# Fitting a minibinder to a DUF6950 protein

How do you cover a surface that is partly greasy and partly polar? At this site on a DUF6950 domain-containing protein from Sphingomonadales, leucines and a tryptophan lie among histidines, lysines and the backbone of a strand. A binder has to bury the nonpolar groups while compensating the polar ones for the water they lose.

Here is the target: MTAMLAMRADATNRTVAAFQRPFDWDGASCIHLAHAHAINMGHQPPPLPIFRSRQGALRGLVKTGHRTLEGLMDSLFERIAPAKMLVGDIAMLPGEDKRLKALVIFDGHLSVAGWHEAHPETLVWIKHMQGDLIAAWRL

And here is our starting minibinder, 75 residues long: SEEERRLRRAAREVDRAFEEASGGGSDIVKEPSPELFAATQRLLAEIQEYVDADPSLSDDQKLDLFARLARELAQ

Predicted starting complex, target first:
Amino acid sequence: MTAMLAMRADATNRTVAAFQRPFDWDGASCIHLAHAHAINMGHQPPPLPIFRSRQGALRGLVKTGHRTLEGLMDSLFERIAPAKMLVGDIAMLPGEDKRLKALVIFDGHLSVAGWHEAHPETLVWIKHMQGDLIAAWRL
Amino acid sequence: SEEERRLRRAAREVDRAFEEASGGGSDIVKEPSPELFAATQRLLAEIQEYVDADPSLSDDQKLDLFARLARELAQ
């Protein structure tokens, strides 16, 4: 157990290392993080629309045929209860924009990796009890 | 039990590594910490060994118990 969990941990570490950089809608948003991670986990997600702003990301989402980021994630992966997450699964934190809530990556135990408003200069690890996990997906 | 004490010890090592990496009193780690990653990997390996030791569990039950233990030990 091994090979599956070890692969998930390795992919998670590779994704997190690649995104140790400031948040930027142009190439370093939670959507870019999730897309790169899906590839590292061995999936073939659809090509990511090019966007440079939050509004551009919203237009890209609408072009995929979805009204919310949750809807898009549901179309790509199995929704699971957050209590059932394994390392490398993706969770969603609450946010003000109901259409573009933050996607984060579960470390397998204590935290999720993603950008936090108080620390836009780098990807951070956040104890997941700090924020409600409103959704999770098996990757 | 001895097995449960091993799990709790491994979980305390993760907590300690998180406290050191975050500077104490914070729920956020800003910089990569090899010590935190290593402690987390050791805990996950201990949970797997614990779960695999129960021959009465199906594969689905083992996965459910694994996930539940990983969450519970984060408390």
């Amino acid at each position: 157990m091994t090979a599956m969990l070890a692969m998930r941990a390795d992919a998670t570490n590779r994704t997190v290392a690649a995104f140790q950089r400031p948040f930027d809608w142009d190439g370093a948003s939670c959507i870019h993080l999730a897309h790169a991670h899906a590839i590292n986990m061995g999936h073939q997600p659809p090509p990511l629309p090019i966007f440079r702003s939050r509004q551009g990301a919203l237009r890209g989402l609408v072009k995929t045929g979805h009204r919310t980021l949750e809807g898009l994630m549901d179309s790509l992966f199995e929704r699971i209860a957050p209590a059932k997450m394994l390392v490398g699964d993706i969770a969603m934190l609450p946010g003000e924009d109901k259409r573009l809530k933050a996607l984060v990556i579960f470390d397998g135990h204590l935290s999720v990796a993603g950008w936090h408003e108080a620390h836009p200069e780098t990807l951070v690890w956040i104890k997941h009890m700090q924020g409600d996990l409103i959704a999770a997906w098996r990757l | 039990s001895e097995e449960e004490r091993r799990l709790r010890r491994a979980a305390r090592e993760v907590d300690r590594a998180f406290e050191e990496a975050s500077g104490g009193g914070s729920d956020i780690v800003k910089e990569p910490s090899p010590e935190l990653f290593a402690a987390t990997q050791r805990l996950l390996a201990e949970i797997q060994e614990y779960v695999d030791a129960d021959p009465s569990l199906s594969d689905d039950q083992k996965l459910d118990l694994f996930a539940r233990l990983a969450r519970e030990l984060a408390q």

Every structure and effect we discuss comes from computational assessment of the interface, with no experimental measurement behind it.

The binder has three helices, all reaching the target's H109, and a loop between the first two that runs along a target strand. Each trial makes swaps in the template, meaning the best design so far. Residues belong to the binder unless I assign them to the target.

## The helices at target H109 and the neighboring loop

We begin with V14→K + A70→T + L73→S, which is computed to be unfavorable. On helix 1, V14 rests against the target's H109 and L110. Lysine adds a hydrogen bond to that histidine but leaves the leucine, as does nearby F18. On helix 3, T70 keeps its backbone hydrogen bond to target H109, and S73 bonds there too. The new polar contacts apparently fail to repay the lost nonpolar packing.

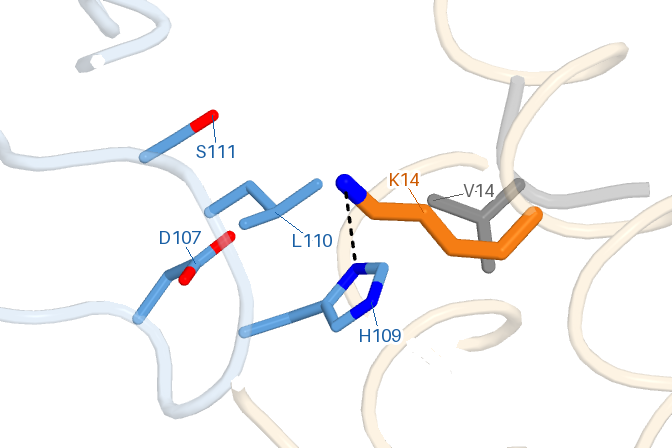
V14→K, with the old side chain in gray, the new one in orange, and target D107, H109, L110 and S111 in blue. Only one of the repeated predictions is pictured each time, with dashes for its possible hydrogen bonds; the text goes by what most predictions agree on, which may be fewer bonds.

D27→V + L43→Q is computed to be strongly unfavorable. In the loop, valine preserves the backbone hydrogen bond with target K127 but loses aspartate's packing against it. On helix 2, glutamine gives up leucine's contact with target H109. Although Q48 gains target L5, F18 leaves target L110 and K30 leaves target V124, so the cost may be spread across the interface.

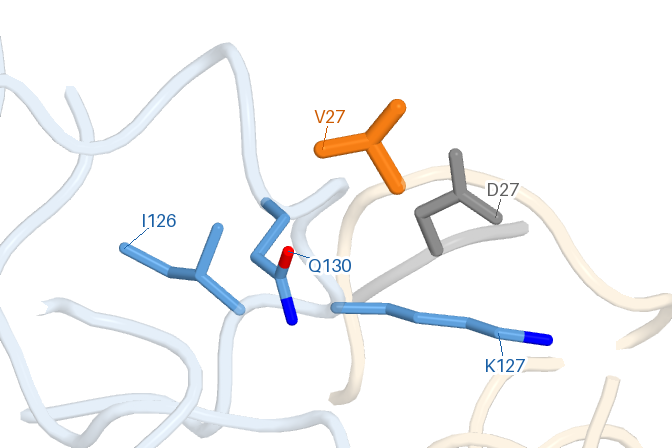
D27→V beside the target's I126, K127 and Q130.

For V29→R + L43→V, the computed effect is unfavorable. Arginine retains the loop's backbone bond to target W125 but no longer lies against that residue, and the shorter V43 loses target H109. A new hydrogen bond from R71 to target H128 seems insufficient compensation.

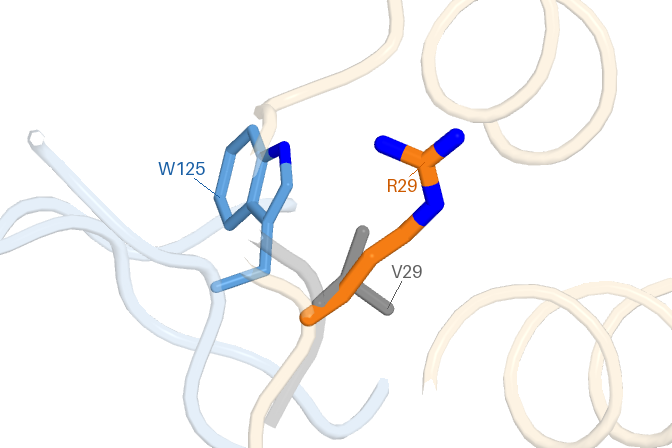
V29→R next to the target's W125.

Now take V29→Y + K30→T, a pair computed to be strongly unfavorable. Tyrosine keeps both the backbone bond and the packing with target W125. Threonine holds lysine's partners, target H119 and V124, and adds target T122. Elsewhere, I28 gains target I126 while L63 loses target L86. These contacts do not explain so large a penalty.

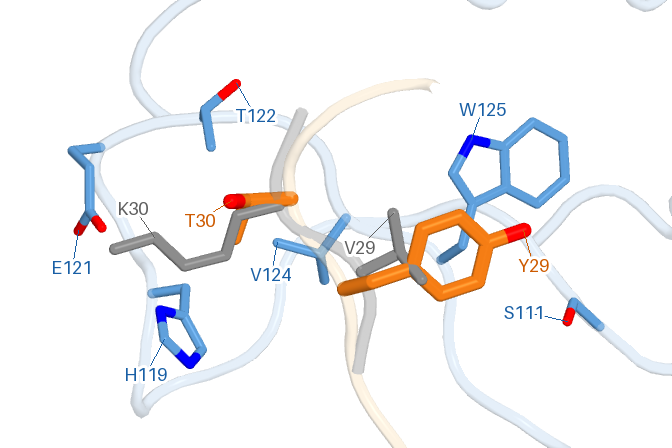
V29→Y + K30→T, with target residues including H119, T122, V124 and W125.

Back on helix 1, V14→Y + F18→G is computed to be highly unfavorable. The original pair covers the target's H109, L110 and K127, whereas the variant cannot be placed reliably. Tyrosine could crowd the site, and glycine both removes an aromatic ring and tends to weaken helices, but we cannot separate these possibilities.

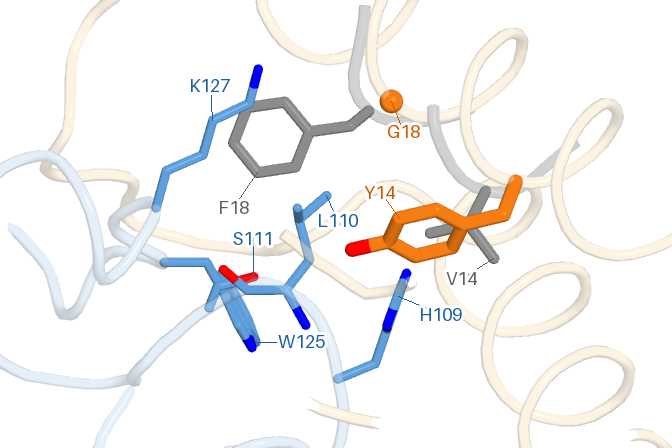
V14→Y + F18→G laid onto the earlier design's pose, near target H109, L110 and K127.

## The target-facing side of helix 3

The trial of A67→G + L73→I is computed to be unfavorable. Alanine's contact with target K84 disappears, as does position 73's faint touch on target H109. Loop residues I28 and P32 gain partners, but V14, F18 and K30 lose the target's H109, L110 and V124, respectively. Small changes on this helix may shift how the whole binder sits.

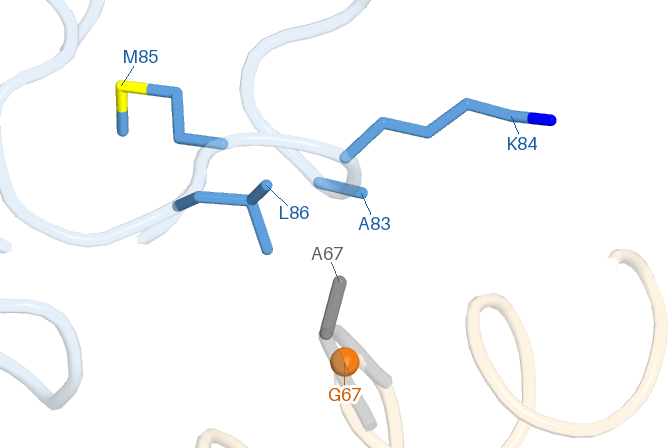
A67→G beside the target's A83, K84, M85 and L86.

What about A70→L + Q75→Y? It is computed to be unfavorable. The terminal tyrosine turns a glancing contact with target M129 into packing and bonds to the backbone of target Q130. Leucine, however, only grazes its surroundings, and position 70's backbone bond to target H109 is gone. A74 loses that histidine too, and F18 loses target L110. Perhaps leucine is too bulky to let the helix sit close.

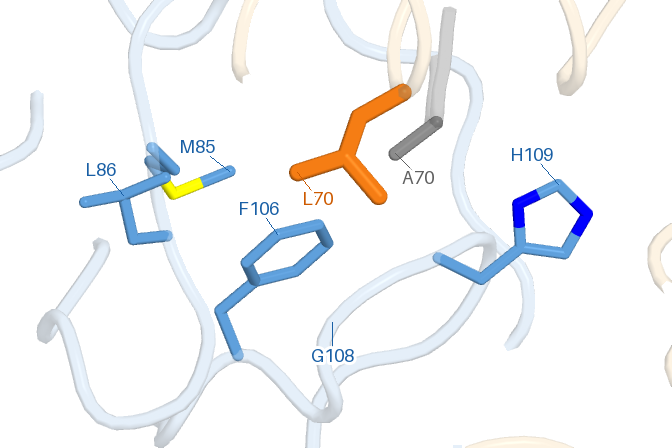
A70→L among the target's M85, L86, F106, G108 and H109.

With D27→M + A67→G, the computed result is unfavorable. Methionine keeps aspartate's interactions with target K127 and reaches target M129, while F18 adds target S111 and L44 adds target V87. Glycine only brushes target K84, where alanine was seated. Both trials containing G67 fare worse, suggesting that alanine's methyl group or helix preference matters, though neither isolates it.

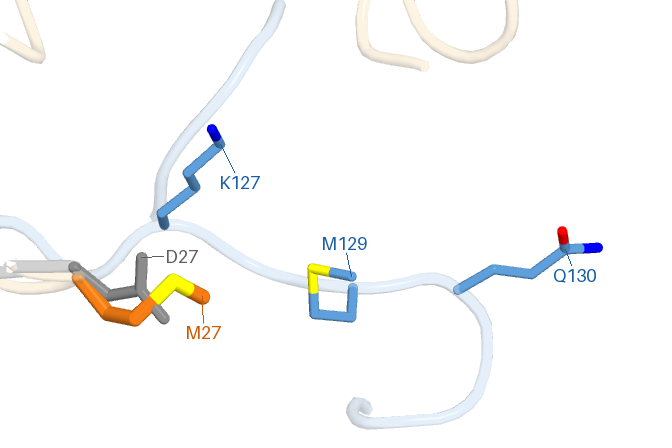
D27→M with the target's K127, M129 and Q130.

## The strand-side loop and its flanking helices

Next, I28→Y + K30→T is computed to be favorable. Tyrosine stays against the target's H116 and H119 and trades target V124 for I126, while threonine maintains lysine's contacts with target H119 and V124. An aromatic ring may suit the histidines, and branched threonine may suit an extended backbone. Yet T30 also appears in the unfavorable pairing with Y29, so neither swap earns sole credit. Both enter the template.

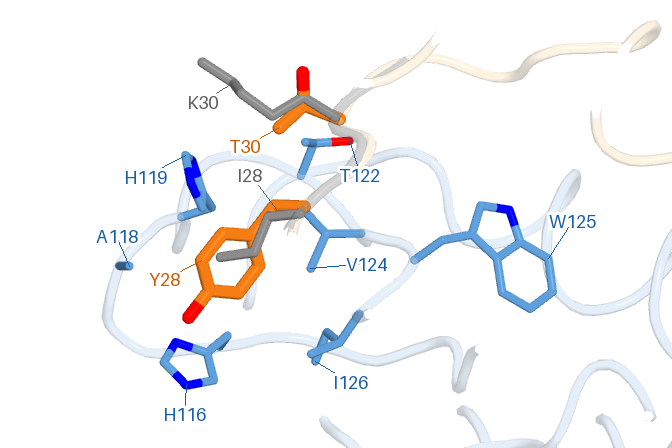
I28→Y + K30→T, with target residues including H116, H119, V124 and I126.

On this template, F18→E + A74→F is computed to be strongly unfavorable. F18 had lain against target L110 and K127, and A74 against target H109 and L110; now no dependable arrangement emerges. Glutamate could in principle pair with the lysine, but placing a charge beside the leucine, while forcing a ring into alanine's space, plausibly disrupts this patch.

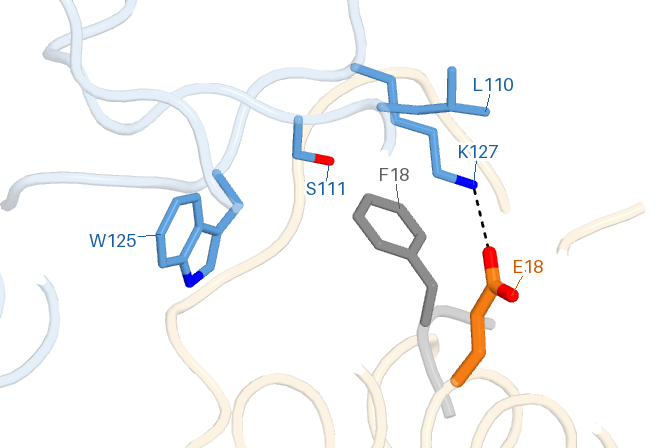
F18→E with the target's L110, S111, W125 and K127.

The computed outcome of V29→M + K62→M + L73→E is very unfavorable. In the template, V29 lies on target W125, while K62 and L73 on helix 3 just skim target M1 and H109, respectively. The variant's placement is too uncertain to tell us which swap is responsible.

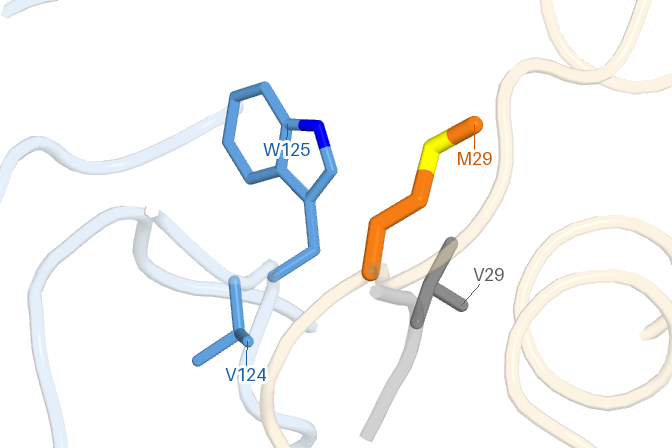
V29→M overlaid on the earlier design's pose, beside target V124 and W125.

V29→L + L43→M + K62→M is likewise computed to be strongly unfavorable, again without a trustworthy complex. The replacements for V29, on target W125, and L43, on target H109, remain hydrophobic, so shape may matter as well as greasiness. But this trial shares M62 with the previous one, and that swap could also be at fault.

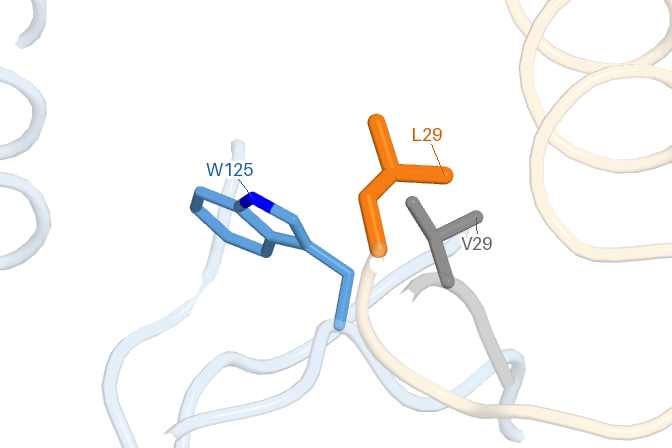
V29→L overlaid on the earlier design's pose, next to target W125.

Consider D27→S + P32→R + F66→L: it is computed to be roughly neutral, and the template stays. Serine keeps the backbone bond to target K127 without the packing. Arginine exchanges proline's contact with target Q20 for a hydrogen bond to target N13 and packing on target W125. On helix 3, leucine holds target L5 but loses target L86. Other contacts also come and go, so gains may simply offset losses.

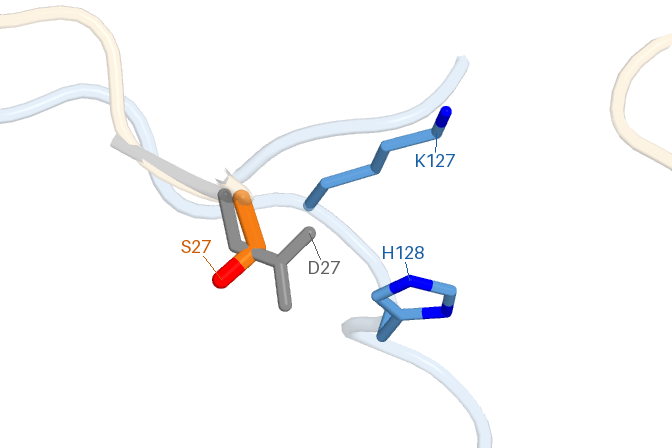
D27→S beside the target's K127 and H128.

## Helix 2, the target's N-terminus and the loop

Y28→I + Q41→N + Q48→E is computed to be favorable. Position 28 regains its original isoleucine, moving from target I126 back to V124 while keeping both histidines. On helix 2, Q41 hardly reached target A9, whereas N41 settles against target M1. E48 keeps glutamine's contacts with target M1 and T2, adds target L5, and hydrogen-bonds to both the backbone and side chain of target T2. L44 also picks up target V87.

A carboxylate is a good acceptor for backbone amides and threonine hydroxyls, which makes E48 an attractive explanation, although it is never tested alone. All three swaps pass into the template.

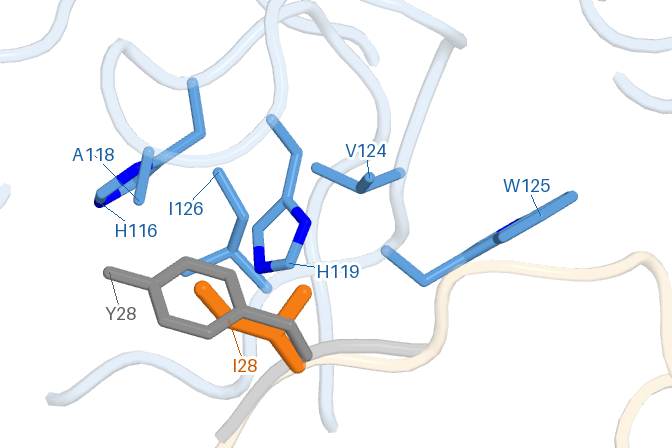
Y28→I among target residues including H116, H119, V124 and I126.

For I28→R + A45→H, the computed effect is strongly unfavorable. Isoleucine had nestled against the target's H116, H119 and V124, and A45 on helix 2 had lightly touched target M1. No reliable binding geometry is found for the variant. A charge may be poorly tolerated where isoleucine and tyrosine both fit, or H45 may crowd the target's N-terminus.

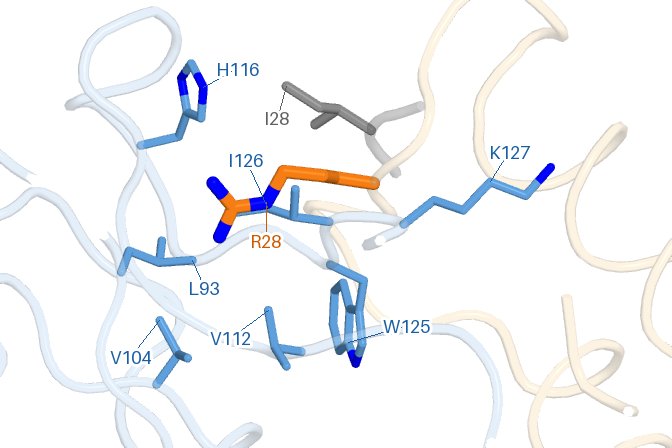
I28→R laid onto the earlier design's pose, with target residues including H116, W125 and I126.

## The patches around target L86 and L110

L63→V + A74→G, both on helix 3, is computed to be unfavorable. Valine still contacts target L86, but glycine retains only a trace of alanine's contact with target H109, and F18 slips off target L110. R71 gains a hydrogen bond to target Q130. Once again, an added polar contact seems unable to replace close packing.

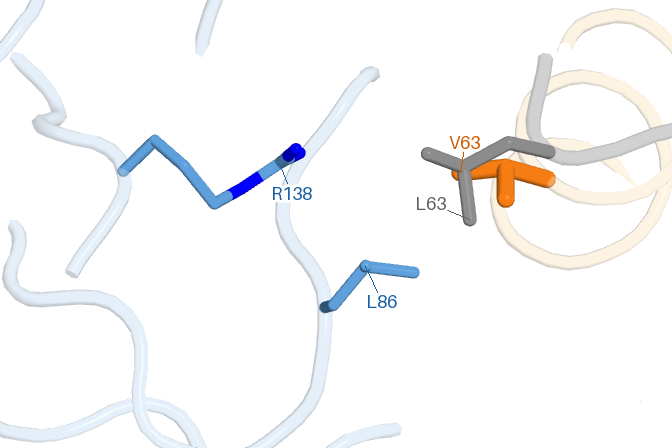
L63→V near the target's L86 and R138.

F18→R + T40→Q + L63→I is computed to be highly unfavorable. The binder adopts a different pose, in which R18 has no stable partner to replace target L110 and K127. Position 40 on helix 2 moves from the fringe of target D107 and H109 to target R59, and position 63 leaves target L86 for target R67 and K98. Losing phenylalanine is a plausible cause, since every trial replacing it fares far worse, though always alongside other swaps.

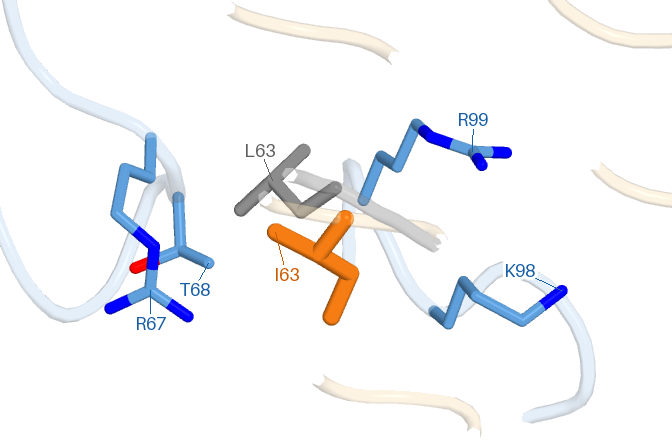
L63→I with the old binder laid onto the new pose, near target R67, T68, K98 and R99.

## The interface as a whole

The best design carries K30→T + Q41→N + Q48→E relative to the start. Together these swaps are computed to be strongly favorable, and the interface is predicted with confidence.

Its sequence is: SEEERRLRRAAREVDRAFEEASGGGSDIVTEPSPELFAATNRLLAEIEEYVDADPSLSDDQKLDLFARLARELAQ

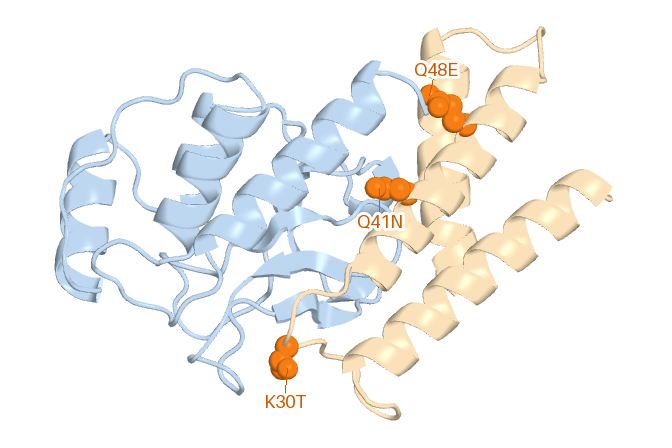
The final complex, with the target pale blue, the binder pale orange, and side chains that differ from the start as orange spheres.

So what does this target want? The predictions favor a loop whose backbone at positions 27 and 29 pairs with target K127 and W125, with isoleucine or tyrosine at 28, valine at 29 and threonine at 30. Around target H109 and L110, they favor nonpolar V14, F18 and L43. On helix 3, they favor hydrophobic L63 and F66 against target L86, with small alanines at 67, 70 and 74. Toward the target's N-terminus, they favor N41 together with a hydrogen-bond acceptor, glutamate, at 48.

Because the swaps come in groups, each preference is an inference. With that caution, the predictions argue against charges at 14, 18, 28 and 29, glycine on the contacting helix faces, bulk at 70 and 74, and new hydrogen bonds that come at the expense of F18's packing on target L110.